# Designing a minibinder for ZapA

The cell division protein ZapA, here from Lactobacillaceae, poses a mixed chemical problem. Its site combines a strand edge offering backbone hydrogen bonds, nonpolar side chains on strands and helices, and scattered charges. An 85-residue minibinder has to accommodate them all with one fold.

Target sequence: MTTNARRYKATINGKQYVIVGPGSDERMAAVTQIVNNELTQIKKLSPKISAEDAAILVAFNAVSDKLKMCEELSKEHSATQSGNQVS

Starting binder: SNMTVNITRTVKDGIITVTIEVNIDGEPIIVEEKIKADDPDANKKIIKFLALMLVKILQYIPLSEPDLVELLAKEVFKAIEKYRQ

Folding the sequences together gives this model.
Amino acid sequence: MTTNARRYKATINGKQYVIVGPGSDERMAAVTQIVNNELTQIKKLSPKISAEDAAILVAFNAVSDKLKMCEELSKEHSATQSGNQVS
Amino acid sequence: SNMTVNITRTVKDGIITVTIEVNIDGEPIIVEEKIKADDPDANKKIIKFLALMLVKILQYIPLSEPDLVELLAKEVFKAIEKYRQ
Repeated sequence: MTTNARRYKATINGKQYVIVGPGSDERMAAVTQIVNNELTQIKKLSPKISAEDAAILVAFNAVSDKLKMCEELSKEHSATQSGNQVS
Repeated sequence: SNMTVNITRTVKDGIITVTIEVNIDGEPIIVEEKIKADDPDANKKIIKFLALMLVKILQYIPLSEPDLVELLAKEVFKAIEKYRQ
């Protein structure tokens, strides 16, 4: 059985992007909505920001948030599994 | 886990194609943008594409793999810097 790559069309800030990868239409739509909401909020707070700078800020925050979640999982795993072996 | 990140730019018949191809343990994730080569905003559109697609590709990296998050971010932001010049 092979993994089926799916083609998704996502509209972000009025522009359509094509993404090929695993996953579902529902997940892709949810992520797209989150990105669009963040871009909208950034433009409200900084109306003169360029589109590319707003996108960079969203990307930087997404990476930062992902790494924080990775760190939280690591702490939770260590507290559950070993207690004393992970510094 | 094994991950490769390839970010390419090609120009053919007056069209720039920018592609991010990420492979995680044999699972390909491909995103692509086409821009007219004579578009005066081509670099800005490439930057926007790279940044927004990084957010999308992050969803495929499990929380157990912070090194893969760092690798992906490093490659994408490095590419973004080339187009800000």

All structures and effects on binding described here are computed rather than measured. The binder's third strand pairs with target V20, its first helix lies across the target's strands and helices, and its second helix follows the helical surface from target I56 to C70. Each mutant is compared with the reference, the best design so far, which is initially the starting binder.

## The strand edge and the helical face

Is binding lost with E27→D + E33→S + F77→D? Binder E27 grazes target T3 and P22, E33 forms a salt bridge with target K15, and F77 rests on target A59 and F60.

Prediction: Yes, computed binding declines sharply. No reliable bound arrangement emerges. Removing a salt bridge while placing a charge against nonpolar surface may be too costly in combination.

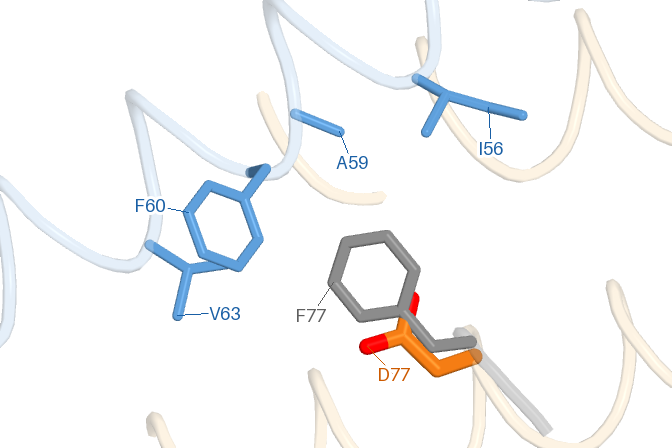
F77→D is laid onto the reference pose beside target I56, A59, F60 and V63, with the old side chain gray, the new orange and target residues blue. Dashes in these pictures mark polar contacts in a single prediction; the text counts only contacts that most of the models share.

Is M53→L + I61→Q + S64→I likely to make the binder stickier? Binder M53 touches target Y17 and I19. In the binder's loop, the I61 backbone hydrogen-bonds to target K66, and S64 skims target L73.

Prediction: No, it is expected to be far less sticky. The mutant cannot be placed with confidence, so contacts cannot explain the loss.

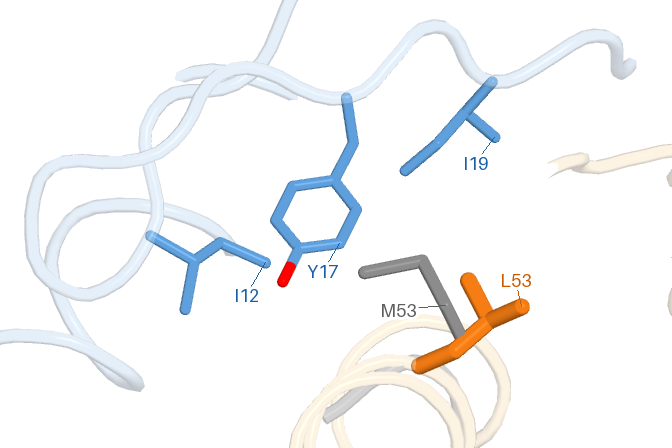
M53→L is shown with target I12, Y17 and I19.

What does V55→T + E70→Y + R84→P do to affinity? Binder V55, on the first helix, sits among target V35, V58, A59 and A62. Binder E70 touches target L67, while R84 pairs with target D53 and touches I56.

Prediction: It leaves modelled affinity about the same. Binder T55 keeps all its neighbors but target A59, probably because threonine resembles valine in shape, and Y70 still meets target L67. Binder P84 and I80 lose their hold, suggesting that this end of the chain contributes little.

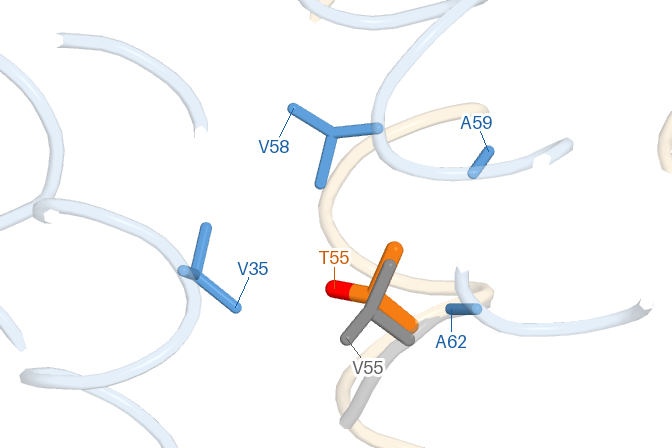
V55→T is shown with target V35, V58, A59 and A62.

Would swapping the reference for L52→I + M53→G + V55→I improve binding? On the first helix, binder L52 touches target I12, Y17 and A55, M53 covers target Y17 and I19, and V55 faces the target's helices.

Prediction: No, it is computed to be a lateral change. Binder I52 retains target I12 and Y17, I55 keeps all four of valine's partners, and G53 has no lasting contact. Nonpolar packing at 52 and 55 may be enough to make the methionine dispensable.

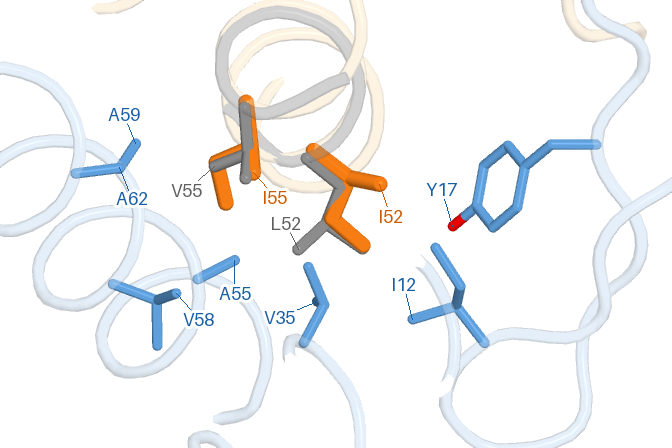
V55→I and L52→I are shown with target I12, Y17, V35, A55, V58, A59 and A62.

## The flanks of the first helix

Should I prioritize I30→D + K44→E + L63→V? Binder I30 pairs through its backbone with target V20, K44 touches target E52, and loop residue L63 lies against target K66, M69 and C70.

Prediction: There is no particular reason to, as predicted binding hardly changes. Binder D30 keeps the backbone bond, which needs no specific side chain, and V63 adds target L73. Binder E44 sits near the like charge of target E52, a repulsion that water may soften.

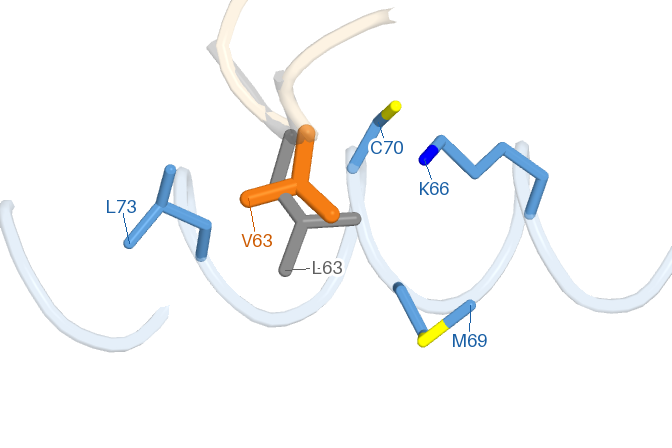
L63→V is shown with target K66, M69, C70 and L73.

Is binding lost with E27→H + K44→R + L63→M? Binder E27 only brushes the target, K44 leans on target E52, and L63 spans target K66, M69 and C70.

Prediction: No, modelled binding is preserved. Binder R44 gains a salt bridge to target E52, M63 retains only target M69, and H27 makes no stable contact. Gains and losses may cancel, or these peripheral positions may matter little.

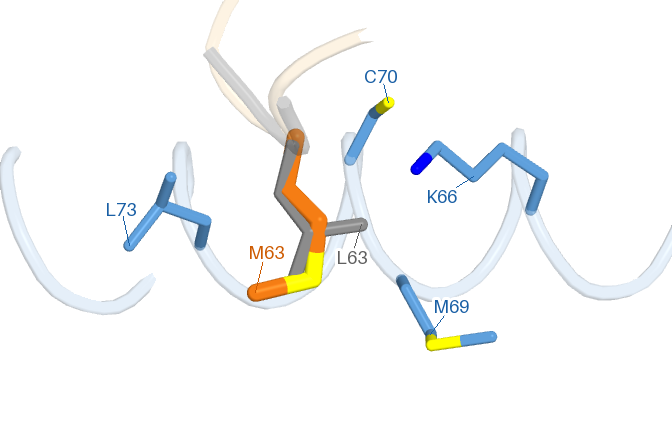
L63→M is shown with target K66, M69, C70 and L73.

## Where the target's strands meet its helices

Is I29→W + E33→K + L52→F likely to make the binder stickier? Binder I29 skims target V20, G21 and P22, E33 pairs with target K15, and L52 touches target I12, Y17 and A55.

Prediction: No, stickiness is expected to stay about level. Binder W29 reaches target P22, G23 and M28, and F52 adds target V35 and L39. However, binder K33 trades the salt bridge for contact with target Y17, and Y60 shifts from target P22 to R27, possibly offsetting the gains.

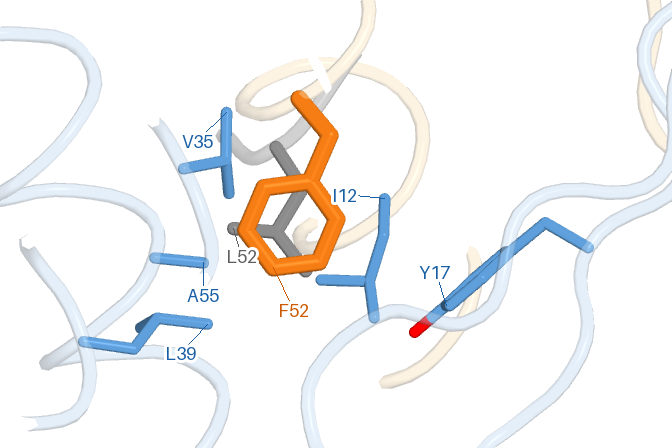
L52→F is shown with target I12, Y17, V35, L39 and A55.

What does F49→A + K56→F + Y60→F do to affinity? Binder F49 rests on target Y17. Binder K56 lies among target I19, M28, V31 and T32, hydrogen-bonding to T32 and the M28 backbone. Binder Y60 touches target P22 and bonds to its backbone.

Prediction: It raises predicted affinity, and this mutant becomes the reference. Binder F56 contacts target A10, I12, I19, V31 and T32, while binder F60 meets target I19, G21, P22 and M28. Binder A49 scarcely reaches target Y17, and E32 gains a backbone bond to target V18. This largely nonpolar pocket plausibly prefers a ring to a lysine, which is costly to strip of water, although no mutation is tested alone.

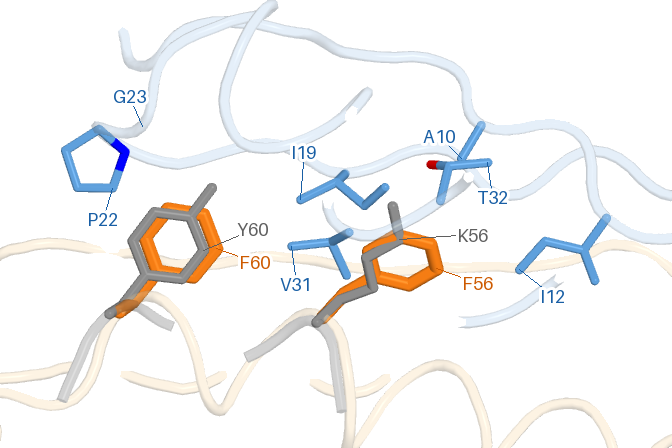
K56→F and Y60→F are shown with target A10, I12, I19, P22, G23, V31 and T32.

## Along the target's helical surface

Would replacing the reference with K34→L + K48→R + E70→G improve binding? Binder K34 makes a backbone hydrogen bond to target K15, K48 touches target E52 and A55, and E70 touches target L67.

Prediction: No, it is a sideways step in computed binding. Binder L34 and G70 lose their contacts. Binder R48 adds target A51 and K15, but approaching that lysine's positive charge may cancel any benefit.

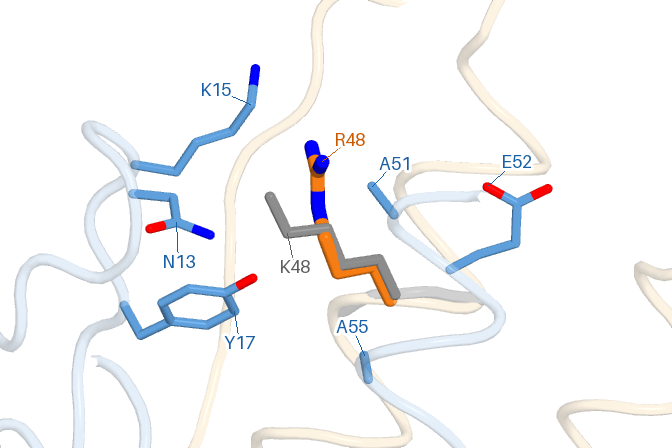
K48→R is shown with target N13, K15, Y17, A51, E52 and A55.

Should I prioritize E70→R + F77→D + I80→F? Along the second helix, binder E70 touches target L67, F77 covers target A59 and F60, and I80 meets target I56.

Prediction: Not especially, since expected binding is about unchanged. Binder R70 and F80 keep those partners, while D77 has no persistent contact. F77→D, earlier part of a large loss, is therefore tolerable in some settings. The revised first helix or the larger F80 may compensate.

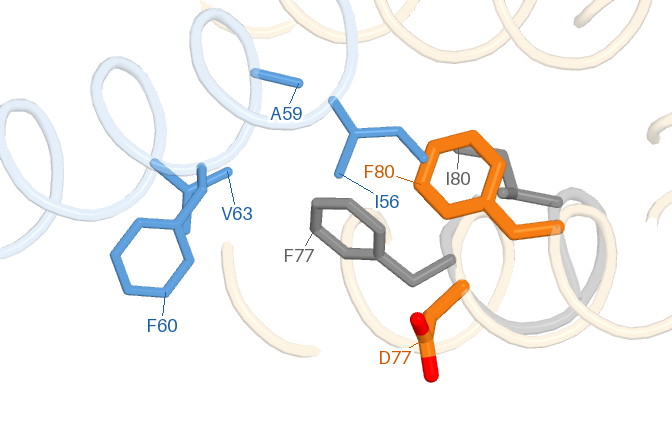
F77→D and I80→F are shown with target I56, A59, F60 and V63.

Is binding lost with E27→I + K48→V + L52→I? Binder E27 now touches target P22, K48 lies on target E52 and A55, and L52 contacts target I12, Y17 and A55.

Prediction: No, modelled binding is gained, and this mutant becomes the reference. Binder I27 stays on target P22, V48 adds target A51, and I52 keeps target I12 and Y17. Nonpolar side chains at 27 and 48 may suit proline and alanine neighbors better than charged ones do, though the individual contributions remain unresolved.

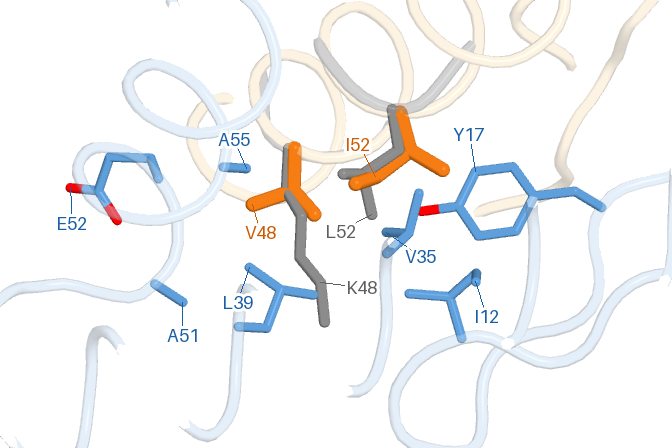
L52→I and K48→V are shown with target I12, Y17, V35, L39, A51, E52 and A55.

Is I29→F + A51→E + V69→I likely to make the binder stickier? Binder I29 grazes target V20 and P22, binder A51 sits against target A55, and V69 touches target K66 and L67.

Prediction: No, it is predicted to be much less sticky. Binder F29 meets target P22, and I69 keeps its partners. Binder E51 presses against target A55, I56 and A59, with a hydrogen bond to the I56 backbone, while binder I47 loses target E52 and I56. Burying a larger, charged group where alanine fits is a likely cause.

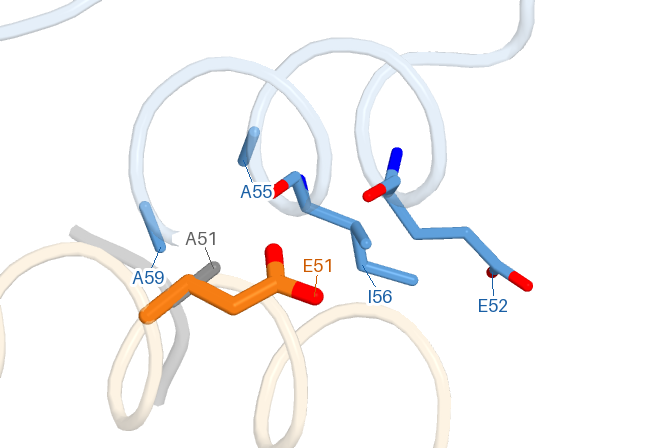
A51→E is shown with target E52, A55, I56 and A59.

## Around target I12 and Y17

What does E33→I + A49→R + I52→D do to affinity? Binder E33 pairs with target K15 and touches Y17, A49 brushes target Y17, and I52 rests on target I12 and Y17.

Prediction: It greatly reduces computed affinity. Binder D52 leaves both partners and hydrogen-bonds to target N13, I33 loses the salt bridge, and R49 lies against target K15 and Y17. Lost nonpolar packing at 52 probably matters, perhaps compounded by the less favorable charges near target K15.

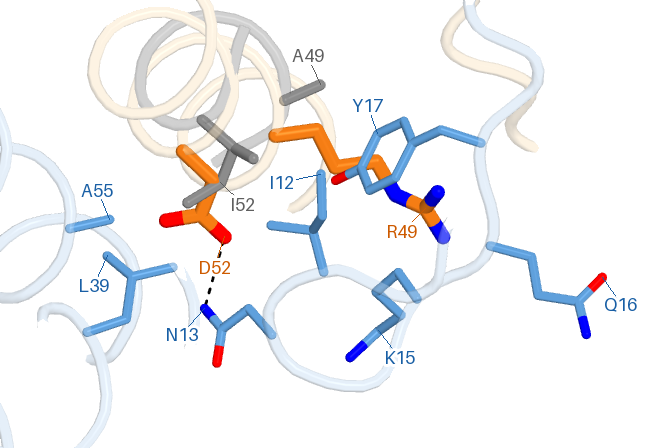
I52→D and A49→R are shown with target I12, N13, K15, Q16, Y17, L39 and A55.

Would swapping the reference for E33→K + V48→T + I52→L improve binding? Binder E33 bridges to target K15, V48 touches target A51, E52 and A55, and I52 covers target I12 and Y17.

Prediction: No, the modelled change is lateral. Binder K33 lies on target Q16 and Y17, T48 keeps only target A55, and L52 adds that same alanine. This suggests that the salt bridge is expendable and that either leucine or isoleucine serves at 52.

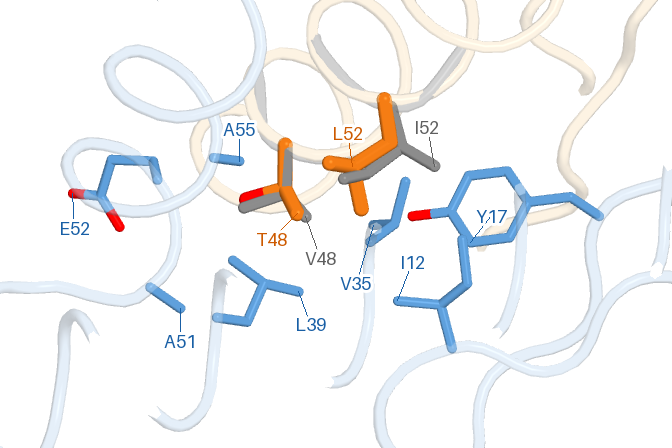
I52→L and V48→T are shown with target I12, Y17, V35, L39, A51, E52 and A55.

## Around target V35 and A62

Should I prioritize V55→A + F56→H + E70→A? Binder V55 nestles among target V35, V58, A59 and A62, F56 contacts target A10, I12, I19, V31 and T32, and E70 touches target L67.

Prediction: No, deprioritize it, because predicted binding falls. Binder A55 hardly reaches its neighbors, and H56 hydrogen-bonds to target T32 but loses target A10. Binder A70 loses contact, as glycine did without evident harm, so poorer nonpolar filling at 55 and 56 is the likelier explanation.

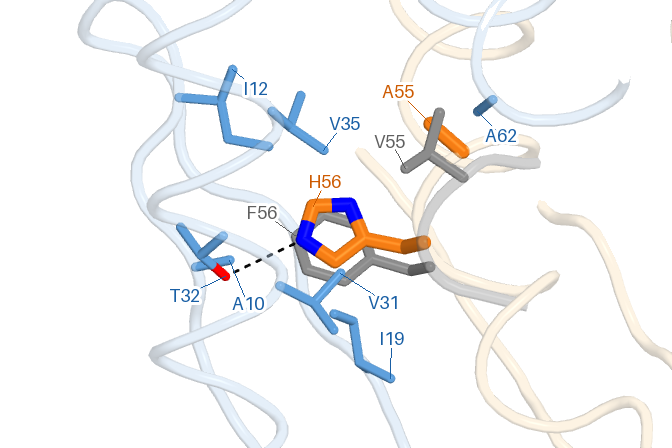
F56→H and V55→A are shown with target A10, I12, I19, V31, T32, V35 and A62.

Is binding lost with V31→F + V48→A + L58→W? Binder V31 touches target I19, and V48 covers target A51, E52 and A55. Binder L58 lies on target A62 and V63, with a backbone bond to target K66.

Prediction: Yes, expected binding declines steeply. Binder F31 and W58 keep the same partners, while A48 retains only target E52. Elsewhere, binder M53, Q59 and F60 lose target Y17, V31 and I19, respectively. The bulky rings may disturb the surrounding fit.

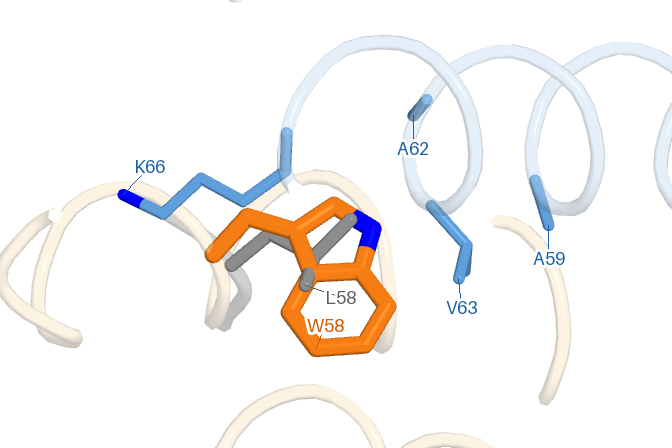
L58→W is shown with target A59, A62, V63 and K66.

## The whole interface

The best design carries E27→I + K48→V + F49→A + L52→I + K56→F + Y60→F. It is predicted to bind far better than the starting binder, with a confidently modelled interface.

Final binder: SNMTVNITRTVKDGIITVTIEVNIDGIPIIVEEKIKADDPDANKKIIVALAIMLVFILQFIPLSEPDLVELLAKEVFKAIEKYRQ

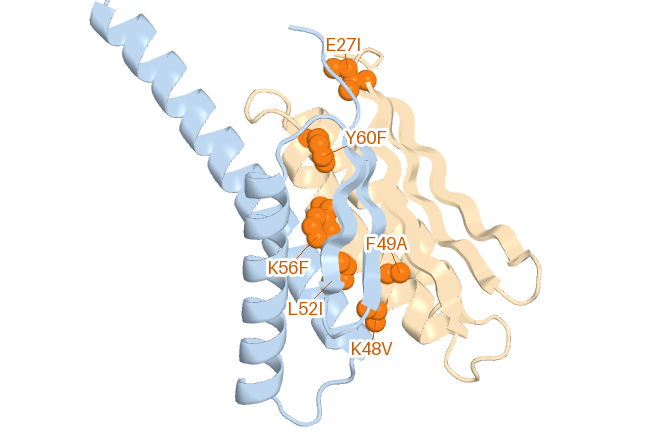
The final complex shows the target in pale blue and the binder in pale orange, with side chains that differ from the start as orange spheres.

The predictions favor a nonpolar face on the binder's first helix, though grouped mutations leave each position's role an inference. They favor phenylalanine at 56 and 60 around target I19, a sizeable hydrophobic residue at 52 against target I12 and Y17, and a branched side chain such as valine at 55. Valine at 48 and isoleucine at 27 also fit, while the backbone at binder 30 and 32 pairs with target V20 and V18.

Binder positions 44, 63 and 70 appear tolerant, and the salt bridges from 33 and 84 seem optional. The predictions argue against acidic residues at binder 51 or 52, against shrinking 55 while making 56 more polar, and against combining large rings at 31 and 58 with alanine at 48.